# Editing a minibinder against a Spirurina SPOC domain-containing protein

The starting design was a 67-residue minibinder that lay with two strands against its target, a SPOC domain-containing protein from Spirurina. Nothing here was measured: all structures and outcomes were computed.

Target sequence: MHRVSGNTEMVKHSLIQFETMSGGLPVIRINQRMRMETNQLETVRSKMNDERSYVALVCLACGKDKDDIRHQSEVLKERFVDYLISKVAAGICNLGNERHPVPDSIVHVFPPCSFASEFLRLNASDLLDTIQQQAINYLFIVITATN

Starting binder: RRRFLSFRQRIELRSPDSGGYSSLLFYFYFVGSLPASVFRDLRDFARRGGAEDFLRALAAARRFRFR

Computed backbone of the complex, before any changes:
């Protein structure tokens, strides 16, 4: 693991990297997996004890109308959720640039799992209640600073 | 101070078993703590992108309780 300076700007850097461009969207390419085993999860959880060291997001299917959203939610389940669950893993990628080979942050893409629901219970319980009541497919994203 | 921000972003997930990537456009929703400076940056980003639906979702999200 490499050192990362500027922890105070980690959240800001993560959000800027999500900025969209006119005519196209940047793509977050998840190219690695992290097994969801106790040691790996505790490393992520330890970063989440400091508000300035992480950003958490929930991802839901996007669509132009109700039927499209239903179809896209099925794709989300089949291609993302079921895949990650079958591997007992979160998807990961590093957010850095080639001029600085030390990564600034790590994106973790979790399927629905206890790690995700425990966080949502404490931090977004109304959203979690809706997700569970309506059986909504989702991903839980945590972006952590590399220290 | 509890804010529910959303935006659209594409994720590609590598699936070595299939030899390719799965790609989908998602709504992203911030959960947990979000410093005020980050909230302002997201709002400015949404305005630059012309995302009136994003701004409406932001205003509606302020009515949700996150905890």
């Amino acid at each position: 693991m490499h050192r990362v300076s500027g922890n105070t700007e980690m959240v800001k850097h993560s959000l800027i990297q999500f900025e969209t461009m006119s005519g196209g969207l940047p793509v977050i390419r998840i190219n690695q997996r992290m097994r969801m085993e106790t040691n790996q999860l505790e490393t992520v959880r330890s970063k989440m004890n400091d508000e300035r060291s992480y950003v958490a997001l929930v991802c839901l299917a996007c669509g132009k109308d109700k039927d499209d959203i239903r179809h896209q939610s099925e794709v989300l389940k089949e291609r993302f959720v079921d895949y990650l669950i079958s591997k007992v893993a979160a998807g990961i990628c590093n957010l850095g640039n080639e001029r600085h080979p030390v990564p600034d942050s790590i994106v973790h893409v979790f399927p629905p799992c206890s790690f995700a629901s425990e966080f949502l219970r404490l931090n977004a319980s109304d959203l979690l209640d809706t997700i569970q009541q309506q059986a909504i497919n989702y991903l839980f994203i945590v972006i952590t600073a590399t220290n | 101070r509890r804010r529910f921000l959303s935006f659209r972003q594409r994720i590609e997930l590598r699936s070595p078993d299939s030899g390719g990537y799965s790609s989908l456009l998602f709504y992203f929703y911030f959960v947990g703590s979000l410093p005020a400076s980050v909230f302002r940056d997201l709002r400015d980003f949404a305005r630059r992108g012309g995302a009136e639906d994003f701004l409406r979702a932001l205003a509606a999200a302020r009515r949700f309780r996150f905890r």

The binder's first strand formed backbone hydrogen bonds with target I28 and I30, and its second with target V58 and L60. Binder I11, L13, L24 and F26 gathered around target F80, while binder E12 and D17 made salt bridges to target R29 and K87, respectively.

Each step edited the baseline, the best design up to that point. Residues belong to the binder unless labelled as the target's.

## 1. S23T+F26Y+Y29D

S23 grazed target F80, and F26 packed against target C59, L76, F80 and L139. Y29 paired with the backbone of target V58 and lay on target L60. The edits were expected to weaken binding greatly and were dropped. No reliable pose emerged. A hydroxyl and a carboxylate may both have been costly on these nonpolar surfaces.

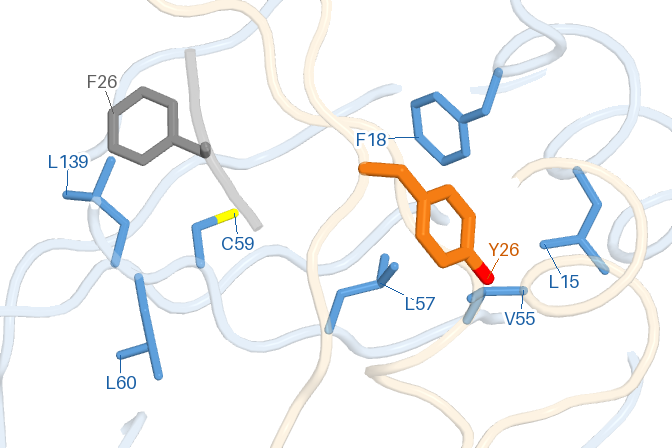
F26Y near target L57, C59 and L139, with the variant laid onto the earlier pose (old side chain gray, new one orange, target residues blue). Only one of the repeated predictions is pictured each time, with dashes for its possible hydrogen bonds; the text follows the consensus of the predictions, so the two can differ.

## 2. L24V

L24 rested on target V75, L76 and F80. With valine there, predicted affinity fell below the baseline's, and leucine stayed. The variant could not be placed with confidence. Valine is shorter and branches nearer the backbone, so it probably could not reach as far into this hydrophobic patch.

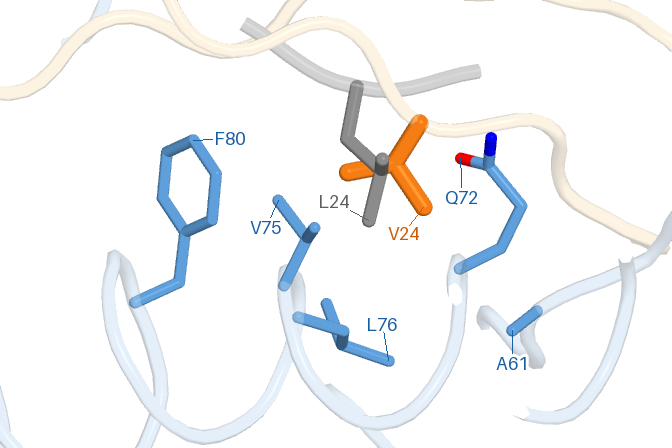
L24V beside target V75, L76 and F80.

## 3. Y29K+R65N

Y29 covered target L60, whereas R65 had no lasting target contact. The variant's modelled grip loosened, and it was discarded. Its pose was uncertain. Trading an aromatic ring for a charged, flexible chain was the likelier cause, although the edits were not separated.

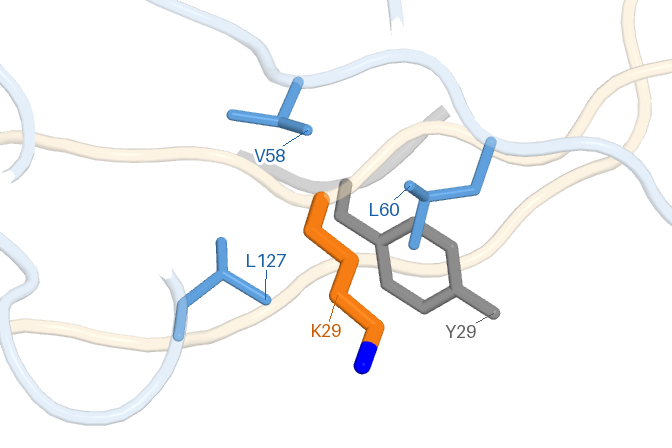
Y29K near target V58, L60 and L127.

## 4. R10E+P16V+L25M

R10 lay on target V27 and paired with the backbone of target I28. P16 brushed target Y83, and L25 touched target C62. The set was predicted to be highly detrimental to binding and was rejected. With no dependable pose, charge reversal could not be distinguished from the loss of a loop-stiffening proline or the more flexible methionine.

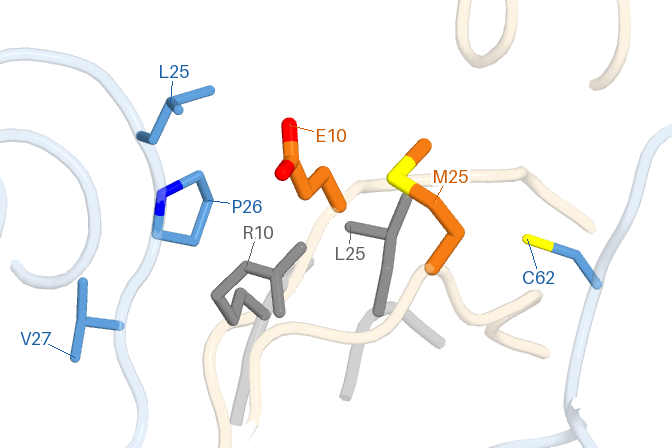
L25M and R10E near target L25, P26, V27 and C62.

## 5. F7V+F28Y+G32N

F7 contacted target L57, F28 sat among target I28, L57, C59 and I141, and G32 skimmed target F119. The variant's computed binding fell far short of the baseline, which stood. No convincing pose was found. Shrinking F7 may have removed packing, and F28Y may have pushed a hydroxyl into a nonpolar pocket.

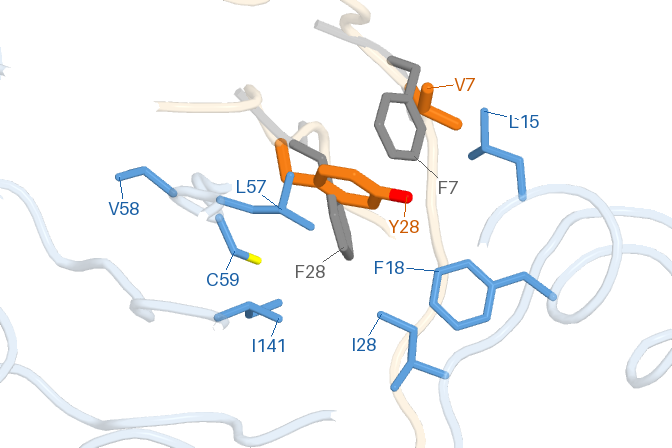
F28Y and F7V near target L15, I28, L57, C59 and I141.

## 6. E12W+Y29M

E12 paired with the backbone of target I28 and I30, lay on target V27 and formed a salt bridge with target R29. Y29 covered target L60. The edits were expected to weaken binding sharply and were not kept. The pose was unresolved, but tryptophan cannot form that salt bridge and methionine lacks tyrosine's flat face, so either could have contributed.

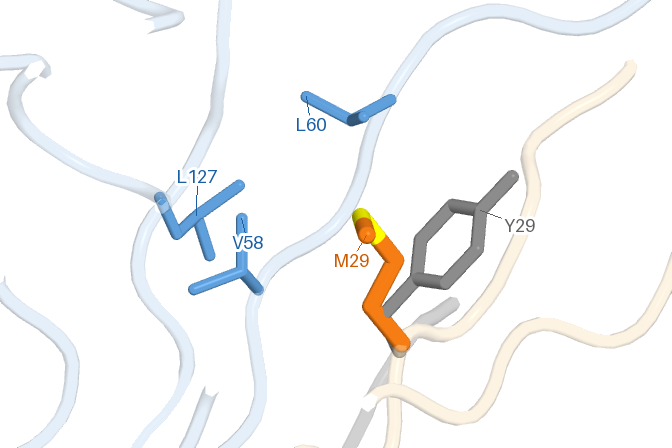
Y29M near target V58, L60 and L127.

## 7. Q9A+L55Y

Q9 hydrogen-bonded to the backbone of target P26 and touched target I28. L55, in the second helix, had no persistent target contact. Predicted affinity rose, and the variant became the baseline.

The pose shifted: A9 packed on target P26, R10 gained a backbone hydrogen bond to that proline, and Y55 still made no steady contact. A smaller residue at 9 may have let the strands pair further, though L55Y could also have contributed.

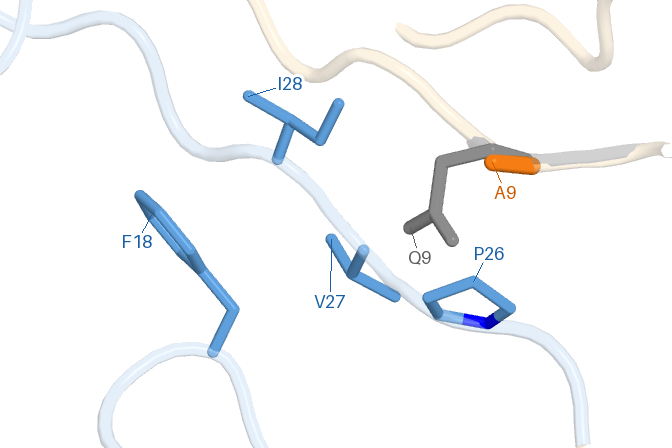
Q9A beside target P26, V27 and I28.

## 8. R14E

R14 paired with the backbone of target I30 and leaned on target N31. The modelled grip neither tightened nor loosened appreciably, so arginine stayed. E14 kept both interactions, and D17 gained a hydrogen bond to target Y83. Tolerance of a charge reversal suggested that this position worked mainly through its backbone.

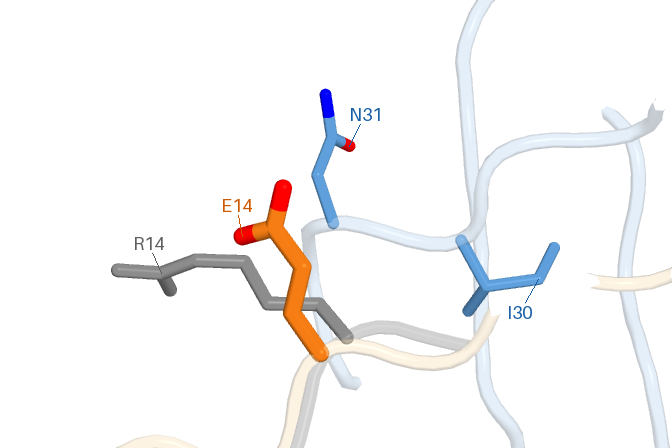
R14E beside target I30 and N31.

## 9. F26A+G32N+F39W

F26 packed against target C59, L76, F80 and L139. G32 now grazed target N123, and F39, in the first helix, had no steady target contact. The combination was predicted to benefit binding and was adopted.

The binder moved. A26 only brushed the target and N32 made no lasting contact, but W39 packed on target D126 and L127. L24 reached target Q72, I11 reached target I30 and F4 reached target K12, while R8 and L25 lost contacts with target C62, and F28 with target L57. Removing a ring may have let the binder resettle as tryptophan added a helix contact, but no edit could be credited alone.

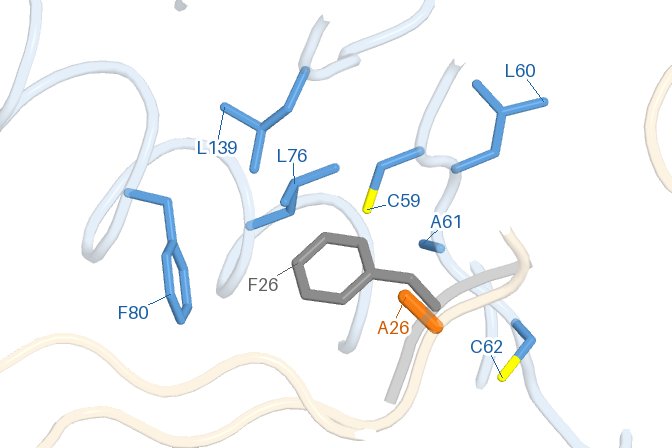
F26A near target C59, L76, F80 and L139.

## 10. F4I+I11E

F4 touched target K12, and I11 nestled against target I30, F80 and V109. In predicted binding, the variant badly underperformed the baseline and was dropped. It had no trustworthy pose. The cost of burying a carboxylate among hydrophobic side chains was the likeliest explanation, though F4I was not tested separately.

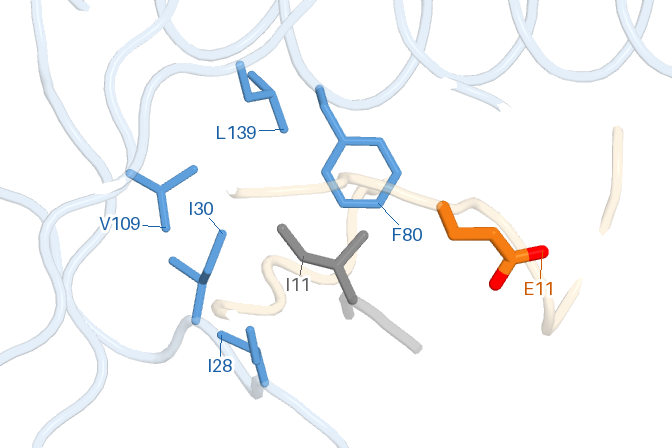
I11E near target I30, F80 and V109, with the variant laid onto the earlier pose.

## 11. F30D

F30, at the end of the second strand, packed on target V11 and L57. The edit was expected to improve binding and was carried forward. D30 only grazed target N7, V11, V55, A56 and L57, while F4 left target K12 and I11 left target I30. These contacts did not explain the gain; perhaps a large ring had fitted awkwardly here.

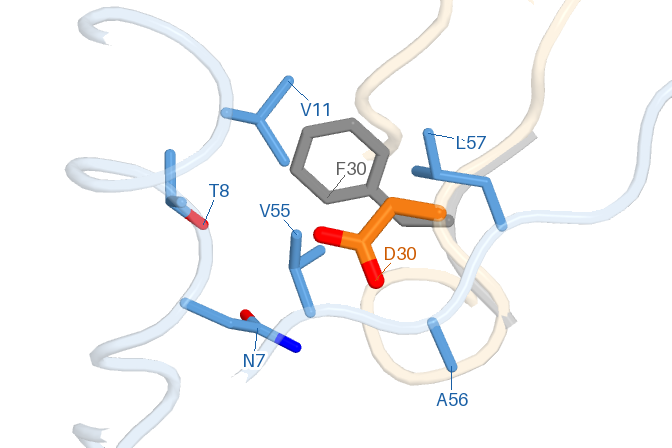
F30D near target N7, V11, V55, A56 and L57.

## 12. F7W+L13Y

F7 lay on target V11, L15 and L57, and L13 on target I30, F80 and Y83. Computed affinity was essentially unchanged, as was the baseline. W7 lost target V11, while Y13 gave up target F80 and hydrogen-bonded to target Y83. Elsewhere, I11 regained target I30 and F54 reached target I136. The larger rings seemed to trade contacts without net benefit.

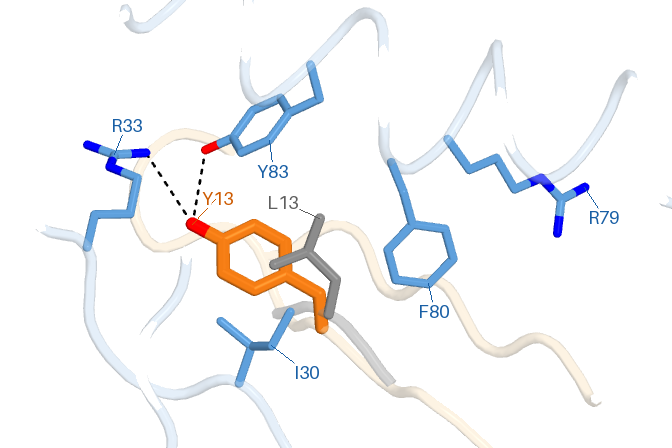
L13Y near target I30, F80 and Y83.

## 13. I11L+D17R

I11 packed on target F80 and V109, and D17 had no steady contact in this baseline. The predicted grip stayed about the same, and neither edit was kept. L11 touched target I28, I30 and F80, R17 found no partner, and F54 again reached target I136. The pocket apparently accepted either aliphatic shape.

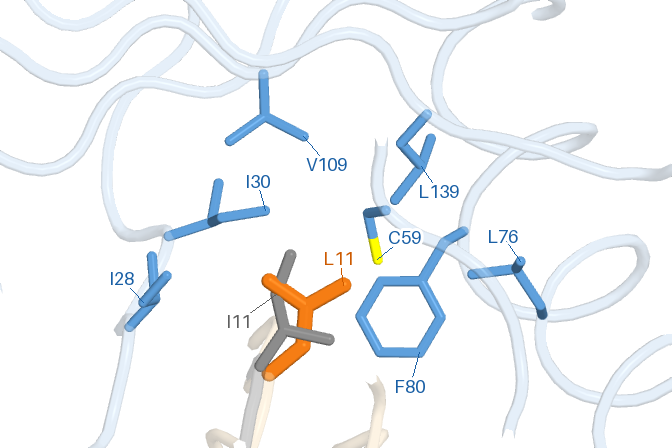
I11L near target I28, I30, F80 and V109.

## 14. L25Y+A51P

Binder L25 rested on target L25, and the backbone of A51 hydrogen-bonded to target Q134. The pair was predicted to be detrimental to binding and was rejected. Y25 kept its contact and F54 gained target I136, but both P51 and A46 lacked the earlier bonds to target Q134. Proline has no amide hydrogen and restricts the backbone, so it plausibly disturbed this part of the helices.

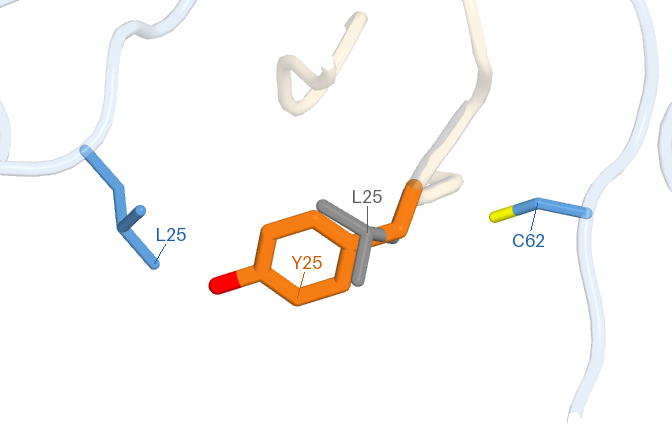
L25Y beside target L25 and C62.

## 15. D17R

D17, in the loop between the strands, had no lasting partner. With this edit alone, modelled binding paralleled the baseline, so aspartate stayed. R17 hydrogen-bonded to the backbone of target E78. A flexible, probably exposed side chain may gain little from a bond that water could also supply.

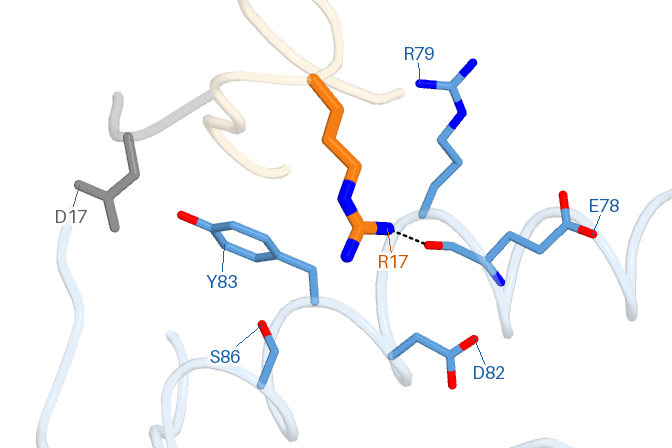
D17R near target E78, R79 and Y83, with the old binder laid onto the new pose.

## 16. R8L+Y29K+D30Y

R8 brushed target L25 and P26, Y29 engaged target V58 and L60, and D30 lightly touched the area around target V11 and L57. The edits were expected to weaken binding severely and were discarded.

In a shifted pose, L8 had no steady contact, Y30 merely grazed target A56, and K29 lost both the backbone pairing and the packing on target L60. I11, Y27 and V31 also lost contacts. The second strand seemed to have slipped, which either the lysine or the restored bulk at 30 could explain.

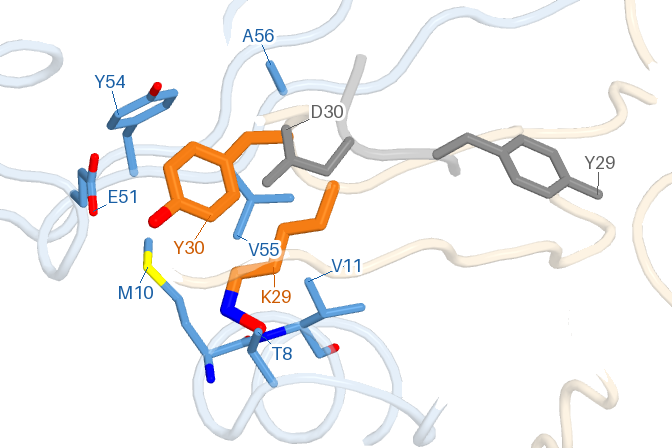
D30Y and Y29K near target V11, V55 and A56, with the old binder laid onto the new pose.

## 17. A36S+A51E

A36 skimmed target D126, and A51 bonded to target Q134 through its backbone. Predicted affinity dropped steeply, and the baseline held. S36 still skimmed target D126, but E51 bonded to target S73 instead. A46 lost its bond to target Q134 and R43 its packing on target D126, despite added packing by R8 and I11. As in step 14, replacing A51 may have unseated the helices.

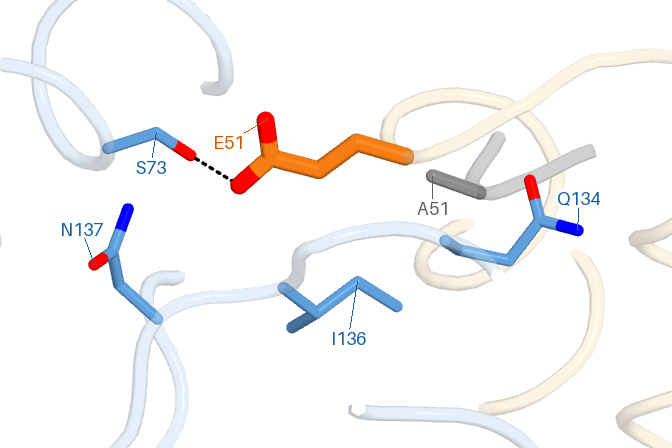
A51E near target S73, Q134 and I136.

## 18. R8L+S18R

R8 lightly touched target L25 and P26, while loop residue S18 had no steady contact. The modelled grip tightened, and both edits were retained.

L8 only grazed target P26 and C62, but R18 packed on target Y83 and hydrogen-bonded to the backbone of target E78. D17 also packed on and bonded to that tyrosine as L13 left it, and R14 packed on target N31. The long arginine may have anchored the loop, although its effect was not isolated.

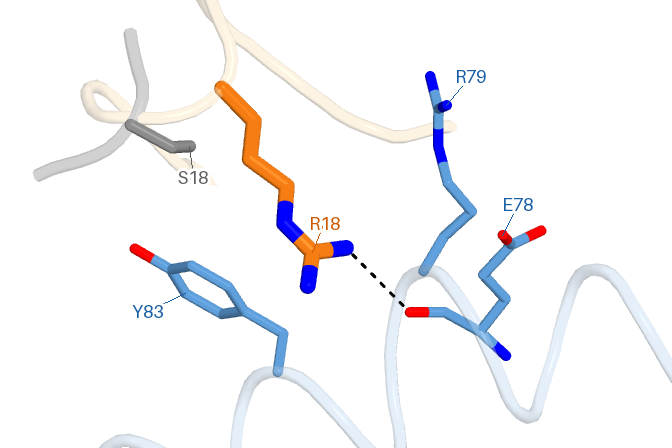
S18R beside target E78, R79 and Y83.

## 19. R14E+A26E+Y29F

R14 engaged target I30 and N31, A26 brushed target C59, L60 and C62, and Y29 engaged target V58 and L60. The set was predicted to be strongly detrimental to binding and was dropped.

F29 preserved tyrosine's interactions, but E14 lost its backbone pairing and E26 pressed on target C59. L13 traded target L84 for target Y83, R40 left target D126, and R43 lost its salt bridge to target D129. Since R14E alone had been neutral on an earlier baseline, a charge in the nonpolar site at 26 was the leading suspect.

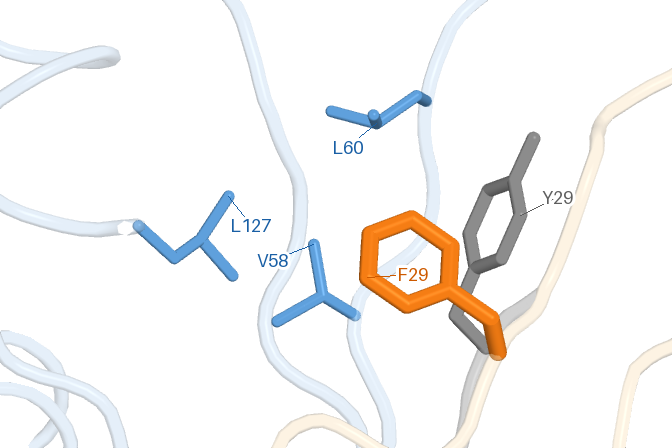
Y29F near target V58, L60 and L127.

## The resulting design

The best design came from step 18 and carried R8L, Q9A, S18R, F26A, F30D, G32N, F39W and L55Y. It was predicted to bind far better than the start, with a confidently modelled interface.

Final binder: RRRFLSFLARIELRSPDRGGYSSLLAYFYDVNSLPASVWRDLRDFARRGGAEDFYRALAAARRFRFR

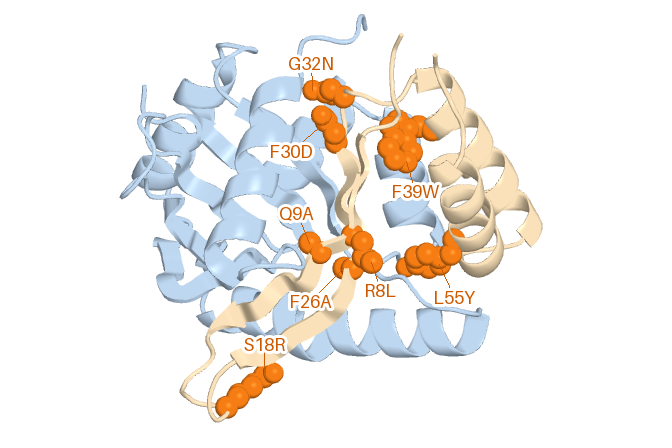
The final complex, with the target pale blue, the binder pale orange and side chains that differ from the start as orange spheres.

## What the predictions favored

The predictions favored two backbone-paired strands: R10, E12 and R14 along target P26 to I30, and Y27, Y29 and V31 along target A56 to L60. Their packing called for hydrophobic side chains: isoleucine or leucine at 11, leucine rather than valine at 24, and rings at 7, 28 and 29. The best design had small residues at 9, 26 and 30, though only the change at 30 was tested alone.

Around that core, the preferred design placed E12 against target R29, D17 and R18 around target Y83, and W39 on target L127. R43 met the acidic target D126 and D129, and A51 lay by target Q134.

Apart from shortening L24, the changes to avoid were inferred from combined edits: charges at 11, 26 or 29, hydroxyl-bearing rings at 26 or 28, and proline or glutamate at 51.